Side chains at the interface of a minibinder for SsgA

The target was the sporulation protein SsgA from Pseudonocardiaceae: MHAEMVEEHQFVSLGGYEIPVFSRWSYTTADPYAVTLSFRADRGQWVEWCFARDLLVAGLNGPSGHGDVRIRPSVSDDPDQLLMELESPDGYAVVEFGREAAARFVASTHALVPLGEESALVDVDGFIAEITKV

The starting design was an 87-residue minibinder: SVRFRPLSAEEFEREAREFLRDGLGLRGSELEDRLLDVLPEQRRELDADAFAEFLRRFREAFARRLPPSAGFARRAFDEFERRVLER

Computed backbone of the complex, before any changes:
Amino acid sequence: MHAEMVEEHQFVSLGGYEIPVFSRWSYTTADPYAVTLSFRADRGQWVEWCFARDLLVAGLNGPSGHGDVRIRPSVSDDPDQLLMELESPDGYAVVEFGREAAARFVASTHALVPLGEESALVDVDGFIAEITKV
Amino acid sequence: SVRFRPLSAEEFEREAREFLRDGLGLRGSELEDRLLDVLPEQRRELDADAFAEFLRRFREAFARRLPPSAGFARRAFDEFERRVLER
């Protein structure tokens, strides 16, 4: 099976600056457990964050994540706004984004690879054998 | 040297499930199902040093098969290791 991909674009708010930032959300069958969120930084550079698709799916319905990517409700009065915290050794960022836009992205990824079917794209037996060999 | 943290079987299973689902994003997958059997079995069968080596192989195999995901997985592996082993 050749790799397939879906992309969605939306403007998001980067915390502390209150200006819209262009973002790209992408998913590929080559990495079926992950999604990539990219932001256009100063001077046109893209900064990428890769994280679990399941984290995003769970985040649409409540707080999710306890590692370097975490999703929670926005502090604003708008119930359609969510916050994503992005933490790395080099810094910390908060992104405010729309739940409906993220839900559309998730739906497009599920149309490509339904939840729970990611393992059809991965050699599970080979993986288990590799990690448990003596 | 490395030692197991004193977790009950139930506590370890909860840590493993959180690691696989929230850390690695494997909720509802065949891989999650298989690993929920494998992780407790490896903890039961191996001493702590051997279990740490098993986790190293797991991390390397995961990164090789899902290279775009390696960054977020590294933190998930580090956190899980801290919760189940003492160095």

The binder's second and third helices lay against a target helix bearing F127, I128, E130 and I131. Its loops met the target's Y33, and its fourth helix reached the target's D31 and nearby strands. All structures and binding effects here were model predictions, and experiments might show something different. Each step made one replacement in the parent, the best design so far.

The first step, F to D at position 58, weakened predicted binding. The phenylalanine, in the binder's third helix, had rested against the target's F127 and I131. The variant could not be placed reliably, probably because a charged carboxylate suits that hydrophobic surface poorly.

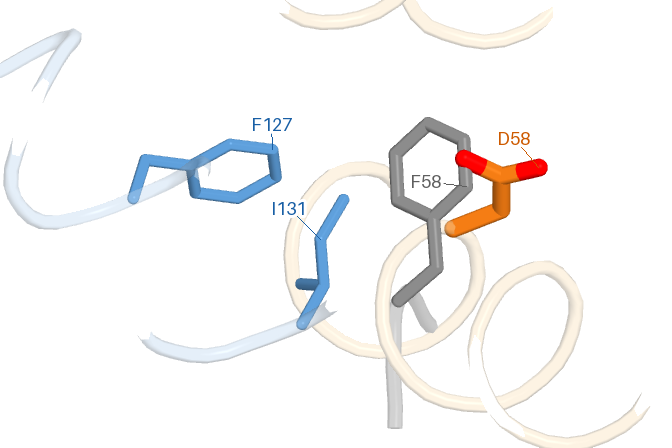
F to D at position 58, overlaid on the parent's pose near the target's F127 and I131, with the old side chain gray, the new one orange and target residues blue. The close-ups each come from a single predicted structure, whose polar contacts are dashed; the text follows the consensus of the predictions, so the two can differ.

With R to D at position 65, in the same helix, predicted binding deteriorated. Arginine had lain against the target's F127 and formed a salt bridge with E130. No dependable pose emerged for aspartate, which plausibly offered less packing and repelled E130.

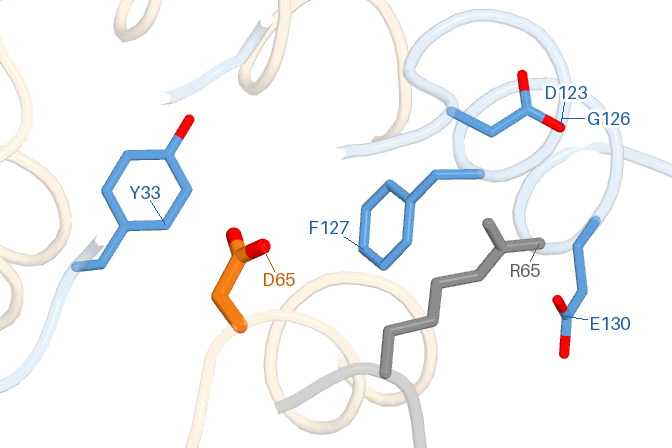
R to D at position 65, overlaid on the parent's pose near the target's F127 and E130.

With L to G at position 31 introduced, computed affinity held about steady. The second-helix leucine had touched the target's F127, whereas glycine only grazed L121 and V124. New hydrogen bonds elsewhere may have compensated. The starting design remained the parent.

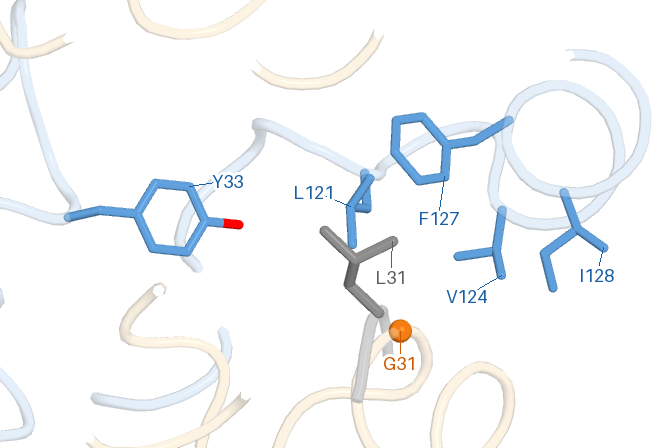
L to G at position 31, with the target's L121, V124 and F127.

Replacing R with Y at position 65 was predicted to leave the binder far better able to bind. Tyrosine gave up the salt bridge but packed against the target's D123, G126 and F127, hydrogen bonding to E130 and the G126 backbone. A broad ring with a polar tip seemed well matched to this partly hydrophobic, partly acidic patch. This variant became the parent.

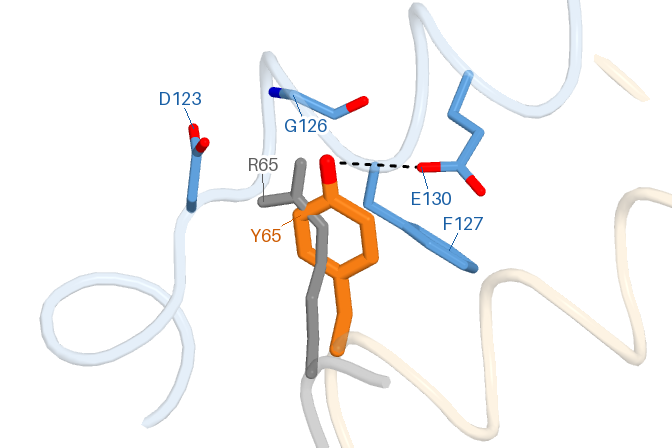
R to Y at position 65, with the target's D123, G126, F127 and E130.

The consequence of G to M at position 25 was weaker predicted binding. Methionine in this binder loop settled against the target's A52 and L55, which glycine had only brushed. However, the binder's R27 lost its salt bridge to the target's D54, and L31 and Y65 of the binder lost hydrogen bonds. The added bulk may have displaced the loop.

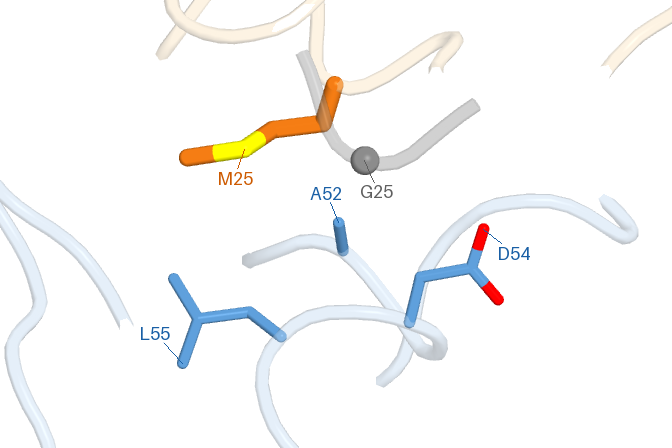
G to M at position 25, with the target's A52, D54 and L55.

For A to E at position 73, in the fourth helix, computed binding worsened. Both side chains made only glancing contact with the target's D68. Bringing another acid near that aspartate may have been unfavorable, though the contacts offered no clear explanation.

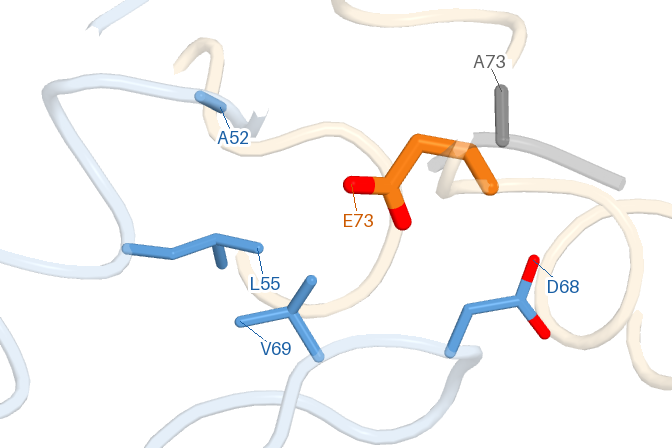
A to E at position 73, with the target's A52 and D68.

After Y to M at position 65, modelled affinity fell. Methionine retained contact with the target's F127 but lost the packing on D123 and G126 and the tyrosine's hydrogen bonds. Hydrophobicity alone apparently could not substitute for the ring and hydroxyl.

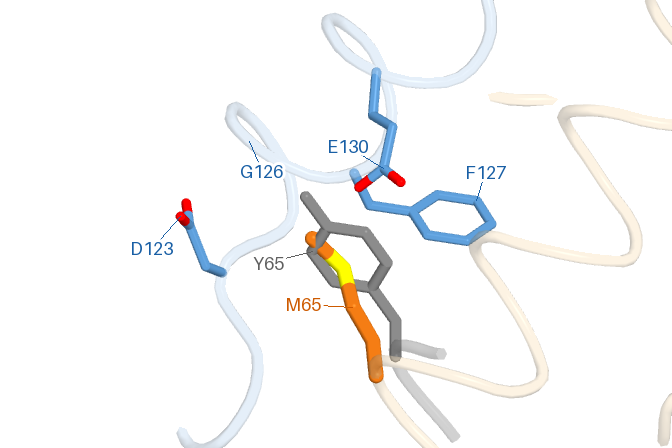
Y to M at position 65, with the target's D123, G126, F127 and E130.

The variant with L to Y at position 66 was expected to bind much less well. Both residues, in the loop after the binder's third helix, lay against the target's Y33 and V122. The similar contacts left the large drop unexplained, although the ring may have been too bulky.

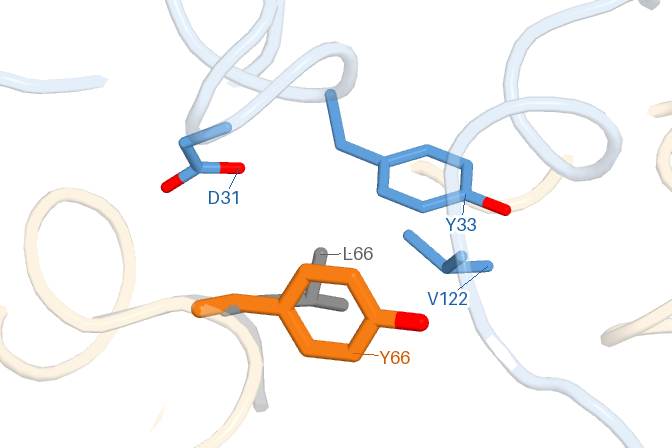
L to Y at position 66, with the target's Y33 and V122.

Changing F to N at position 72 greatly weakened predicted binding. From the fourth helix, phenylalanine had covered the target's F51, A52 and L55. The smaller, polar asparagine made no lasting contact, suggesting that a hydrophobic anchor had been lost.

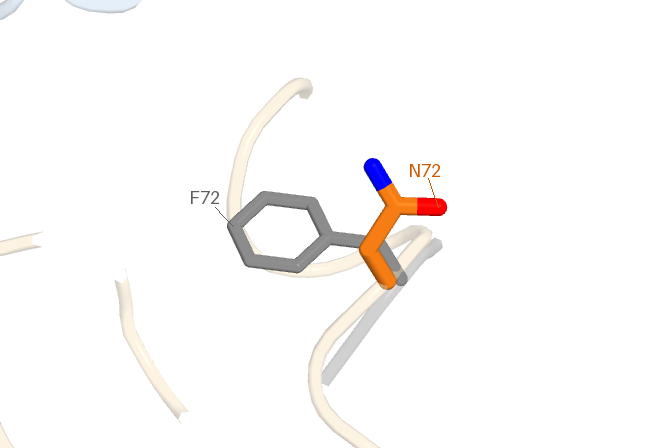
F to N at position 72, with the old binder overlaid on the new pose and no target residue near enough to draw.

With L to F at position 31, predicted binding improved. Leucine had contacted the target's F127 and made a backbone hydrogen bond to S119. Phenylalanine lost that bond but spanned the target's Y33, V122, V124 and F127. Since glycine had cost little, leucine had probably underused a space that the ring could fill. This variant became the parent, carrying Y65 with it.

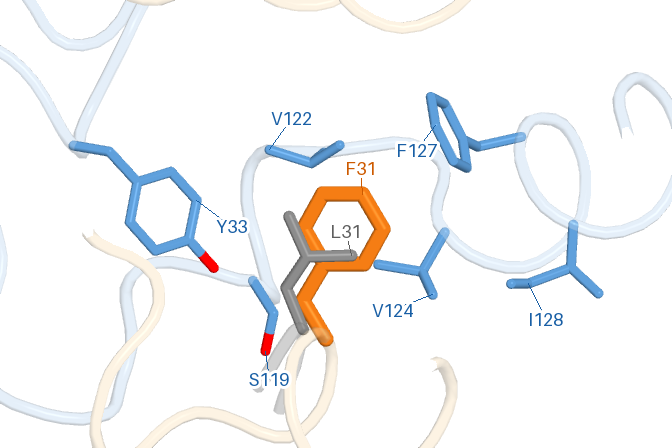
L to F at position 31, with the target's Y33, V122, V124 and F127.

Once R to Q at position 57 was introduced, computed affinity declined. The third-helix arginine had hydrogen bonded to the backbone of the target's I131 and K133, while glutamine scarcely reached I131. Length and positive charge likely suited the exposed carbonyls at the end of this target helix.

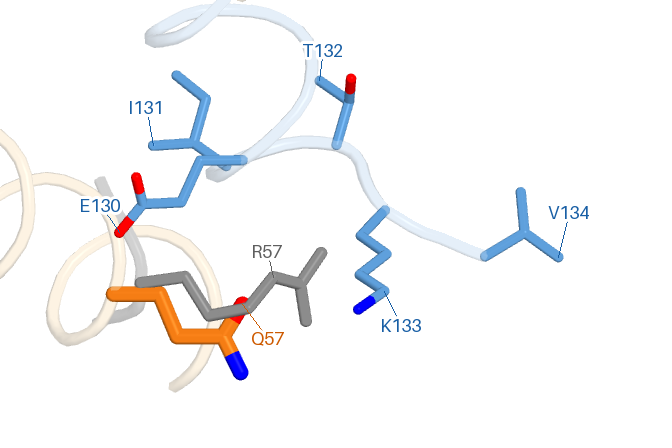
R to Q at position 57, with the target's I131 and K133.

Replacing S with K at position 69 was predicted to leave the binder far less able to bind. Serine, early in the fourth helix, had hydrogen bonded to the target's D31 through both backbone and side chain. Lysine engaged the target's Y33 instead, and the binder's R27 lost its salt bridge. Close hydrogen bonding apparently served D31 better than an opposite charge on a long chain.

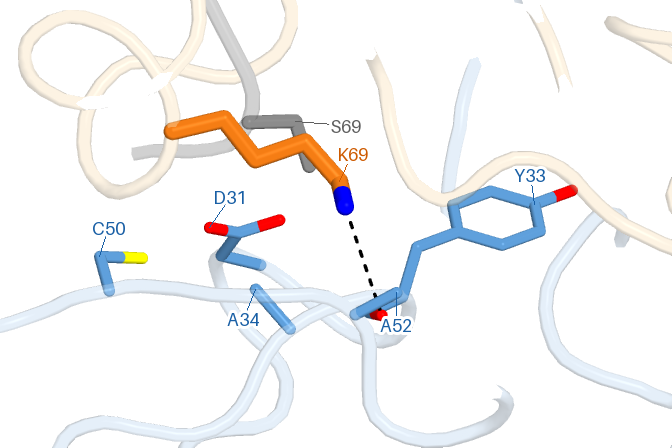
S to K at position 69, with the target's D31 and Y33.

The consequence of L to W at position 26 was much weaker predicted binding. The loop leucine had rested on the target's Y33. Tryptophan reached F127 too, but the binder's S29 lost its hydrogen bond to Y33 and other packing loosened, perhaps through crowding.

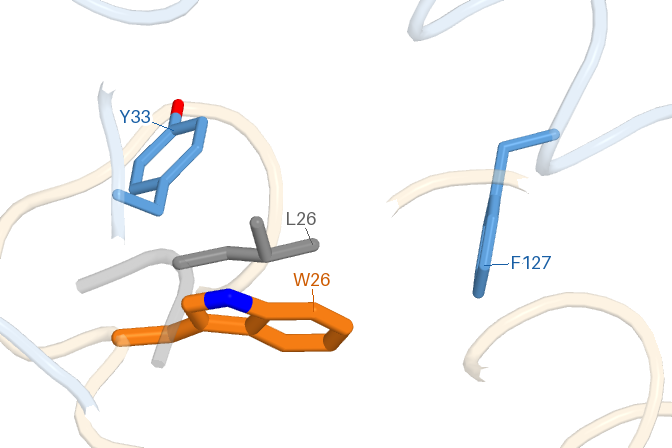
L to W at position 26, with the target's Y33 and F127.

For L to N at position 66, modelled binding deteriorated sharply. Leucine in this parent sat against the target's D31 and Y33, which asparagine merely skimmed. The binder's Y65 also lost its hydrogen bond to the target's E130. A polar amide seemed a poor substitute for leucine's nonpolar surface.

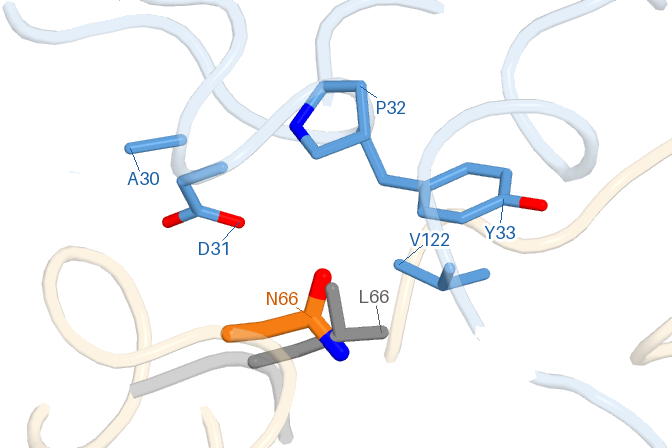
L to N at position 66, with the target's D31, P32 and Y33.

With L to G at position 66, predicted affinity fell steeply, and no trustworthy pose was found. Glycine had no side chain to lay against the target's D31 and Y33. Together, the replacements here suggested a need for both leucine's size and its hydrophobicity.

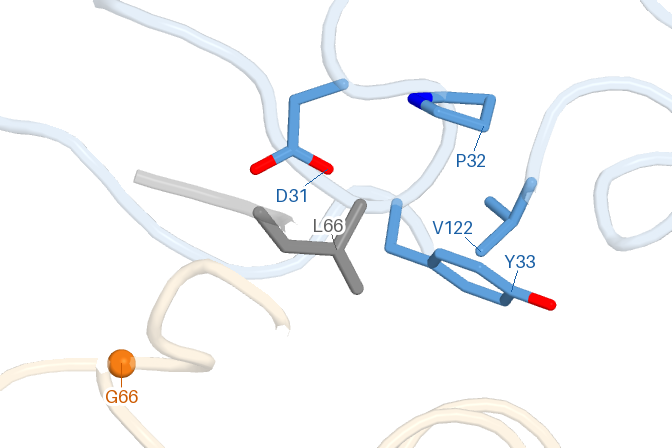
L to G at position 66, overlaid on the parent's pose near the target's D31 and Y33.

The variant with P to R at position 68 was expected to bind better. Proline, at the start of the fourth helix, had touched only the target's D31. Arginine extended to T28 and C50 and hydrogen bonded to D31 through its backbone. Greater reach and a backbone NH, which proline lacks, probably explained the gain. This variant became the parent.

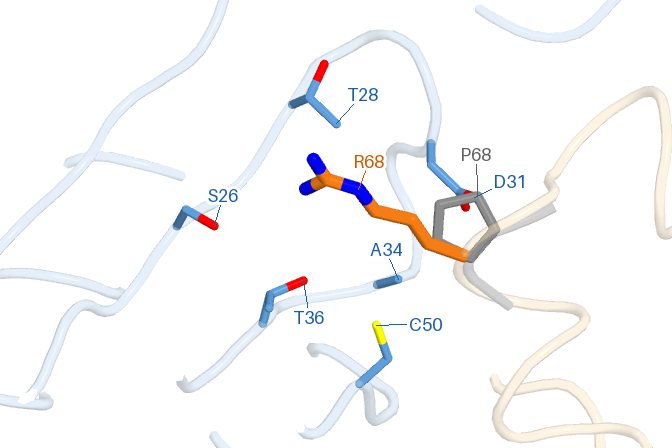
P to R at position 68, with the target's T28, D31 and C50.

Changing R to L at position 34 roughly preserved predicted binding. Leucine kept this second-helix position against the target's V124 and I128 but lost the salt bridge to D125, suggesting that the charge pair was dispensable. The parent was retained.

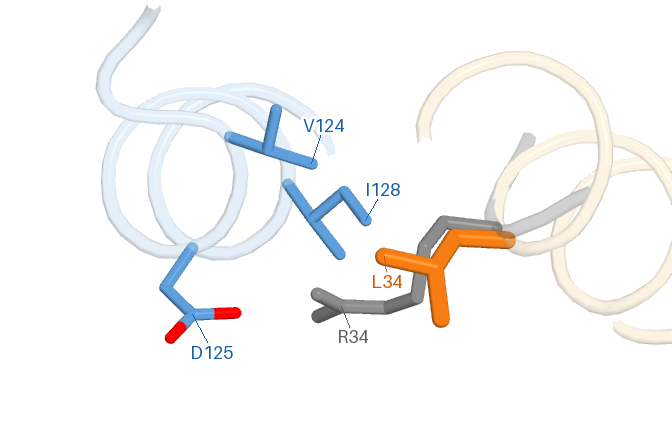
R to L at position 34, with the target's V124, D125 and I128.

With L to F at position 26, computed binding worsened greatly. Phenylalanine met the target's Y33 just as leucine had, so the contacts did not account for the loss. Taken with tryptophan, it suggested that an aromatic ring fitted this loop poorly.

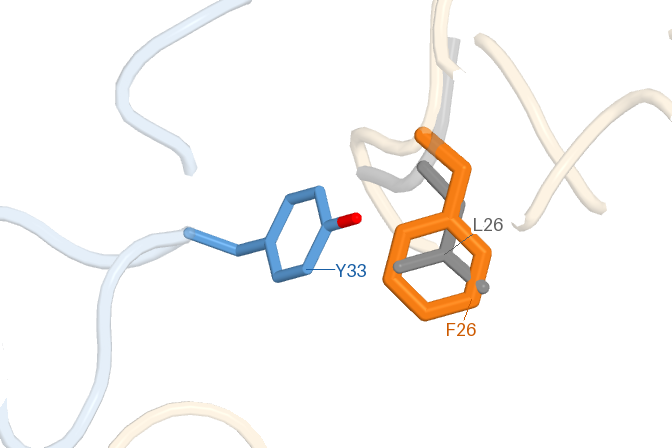
L to F at position 26, with the target's Y33.

The best design carried F31, Y65 and R68 and was predicted to bind far better than the start, with a confidently modelled interface: SVRFRPLSAEEFEREAREFLRDGLGLRGSEFEDRLLDVLPEQRRELDADAFAEFLRRFREAFARYLPRSAGFARRAFDEFERRVLER

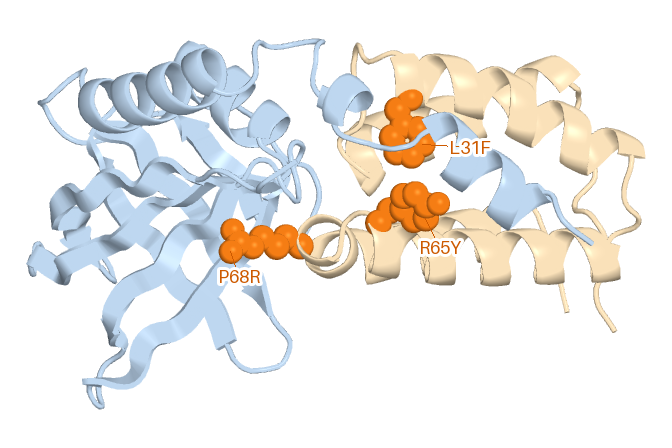
The final complex, with the target pale blue, the binder pale orange and side chains that differ from the start as orange spheres.

Overall, the predictions favored aromatic cover for the target's hydrophobic surfaces: binder F31 between Y33 and F127, F58 on F127 and I131, and F72 on F51 and A52. Binder position 65 did best with tyrosine, which combined packing on the target's F127 with hydrogen bonding to E130. Around the target's D31, the predictions favored a small hydrogen-bonding serine at binder position 69 and a long arginine at 68. Arginine also suited position 57, while 34 accepted arginine or leucine.

Beside the target's Y33, the predictions preferred leucine at binder positions 26 and 66. They argued against aromatic rings at either, asparagine or glycine at 66, methionine at 25, lysine at 69, asparagine at 72, and acids at 58, 65 or 73.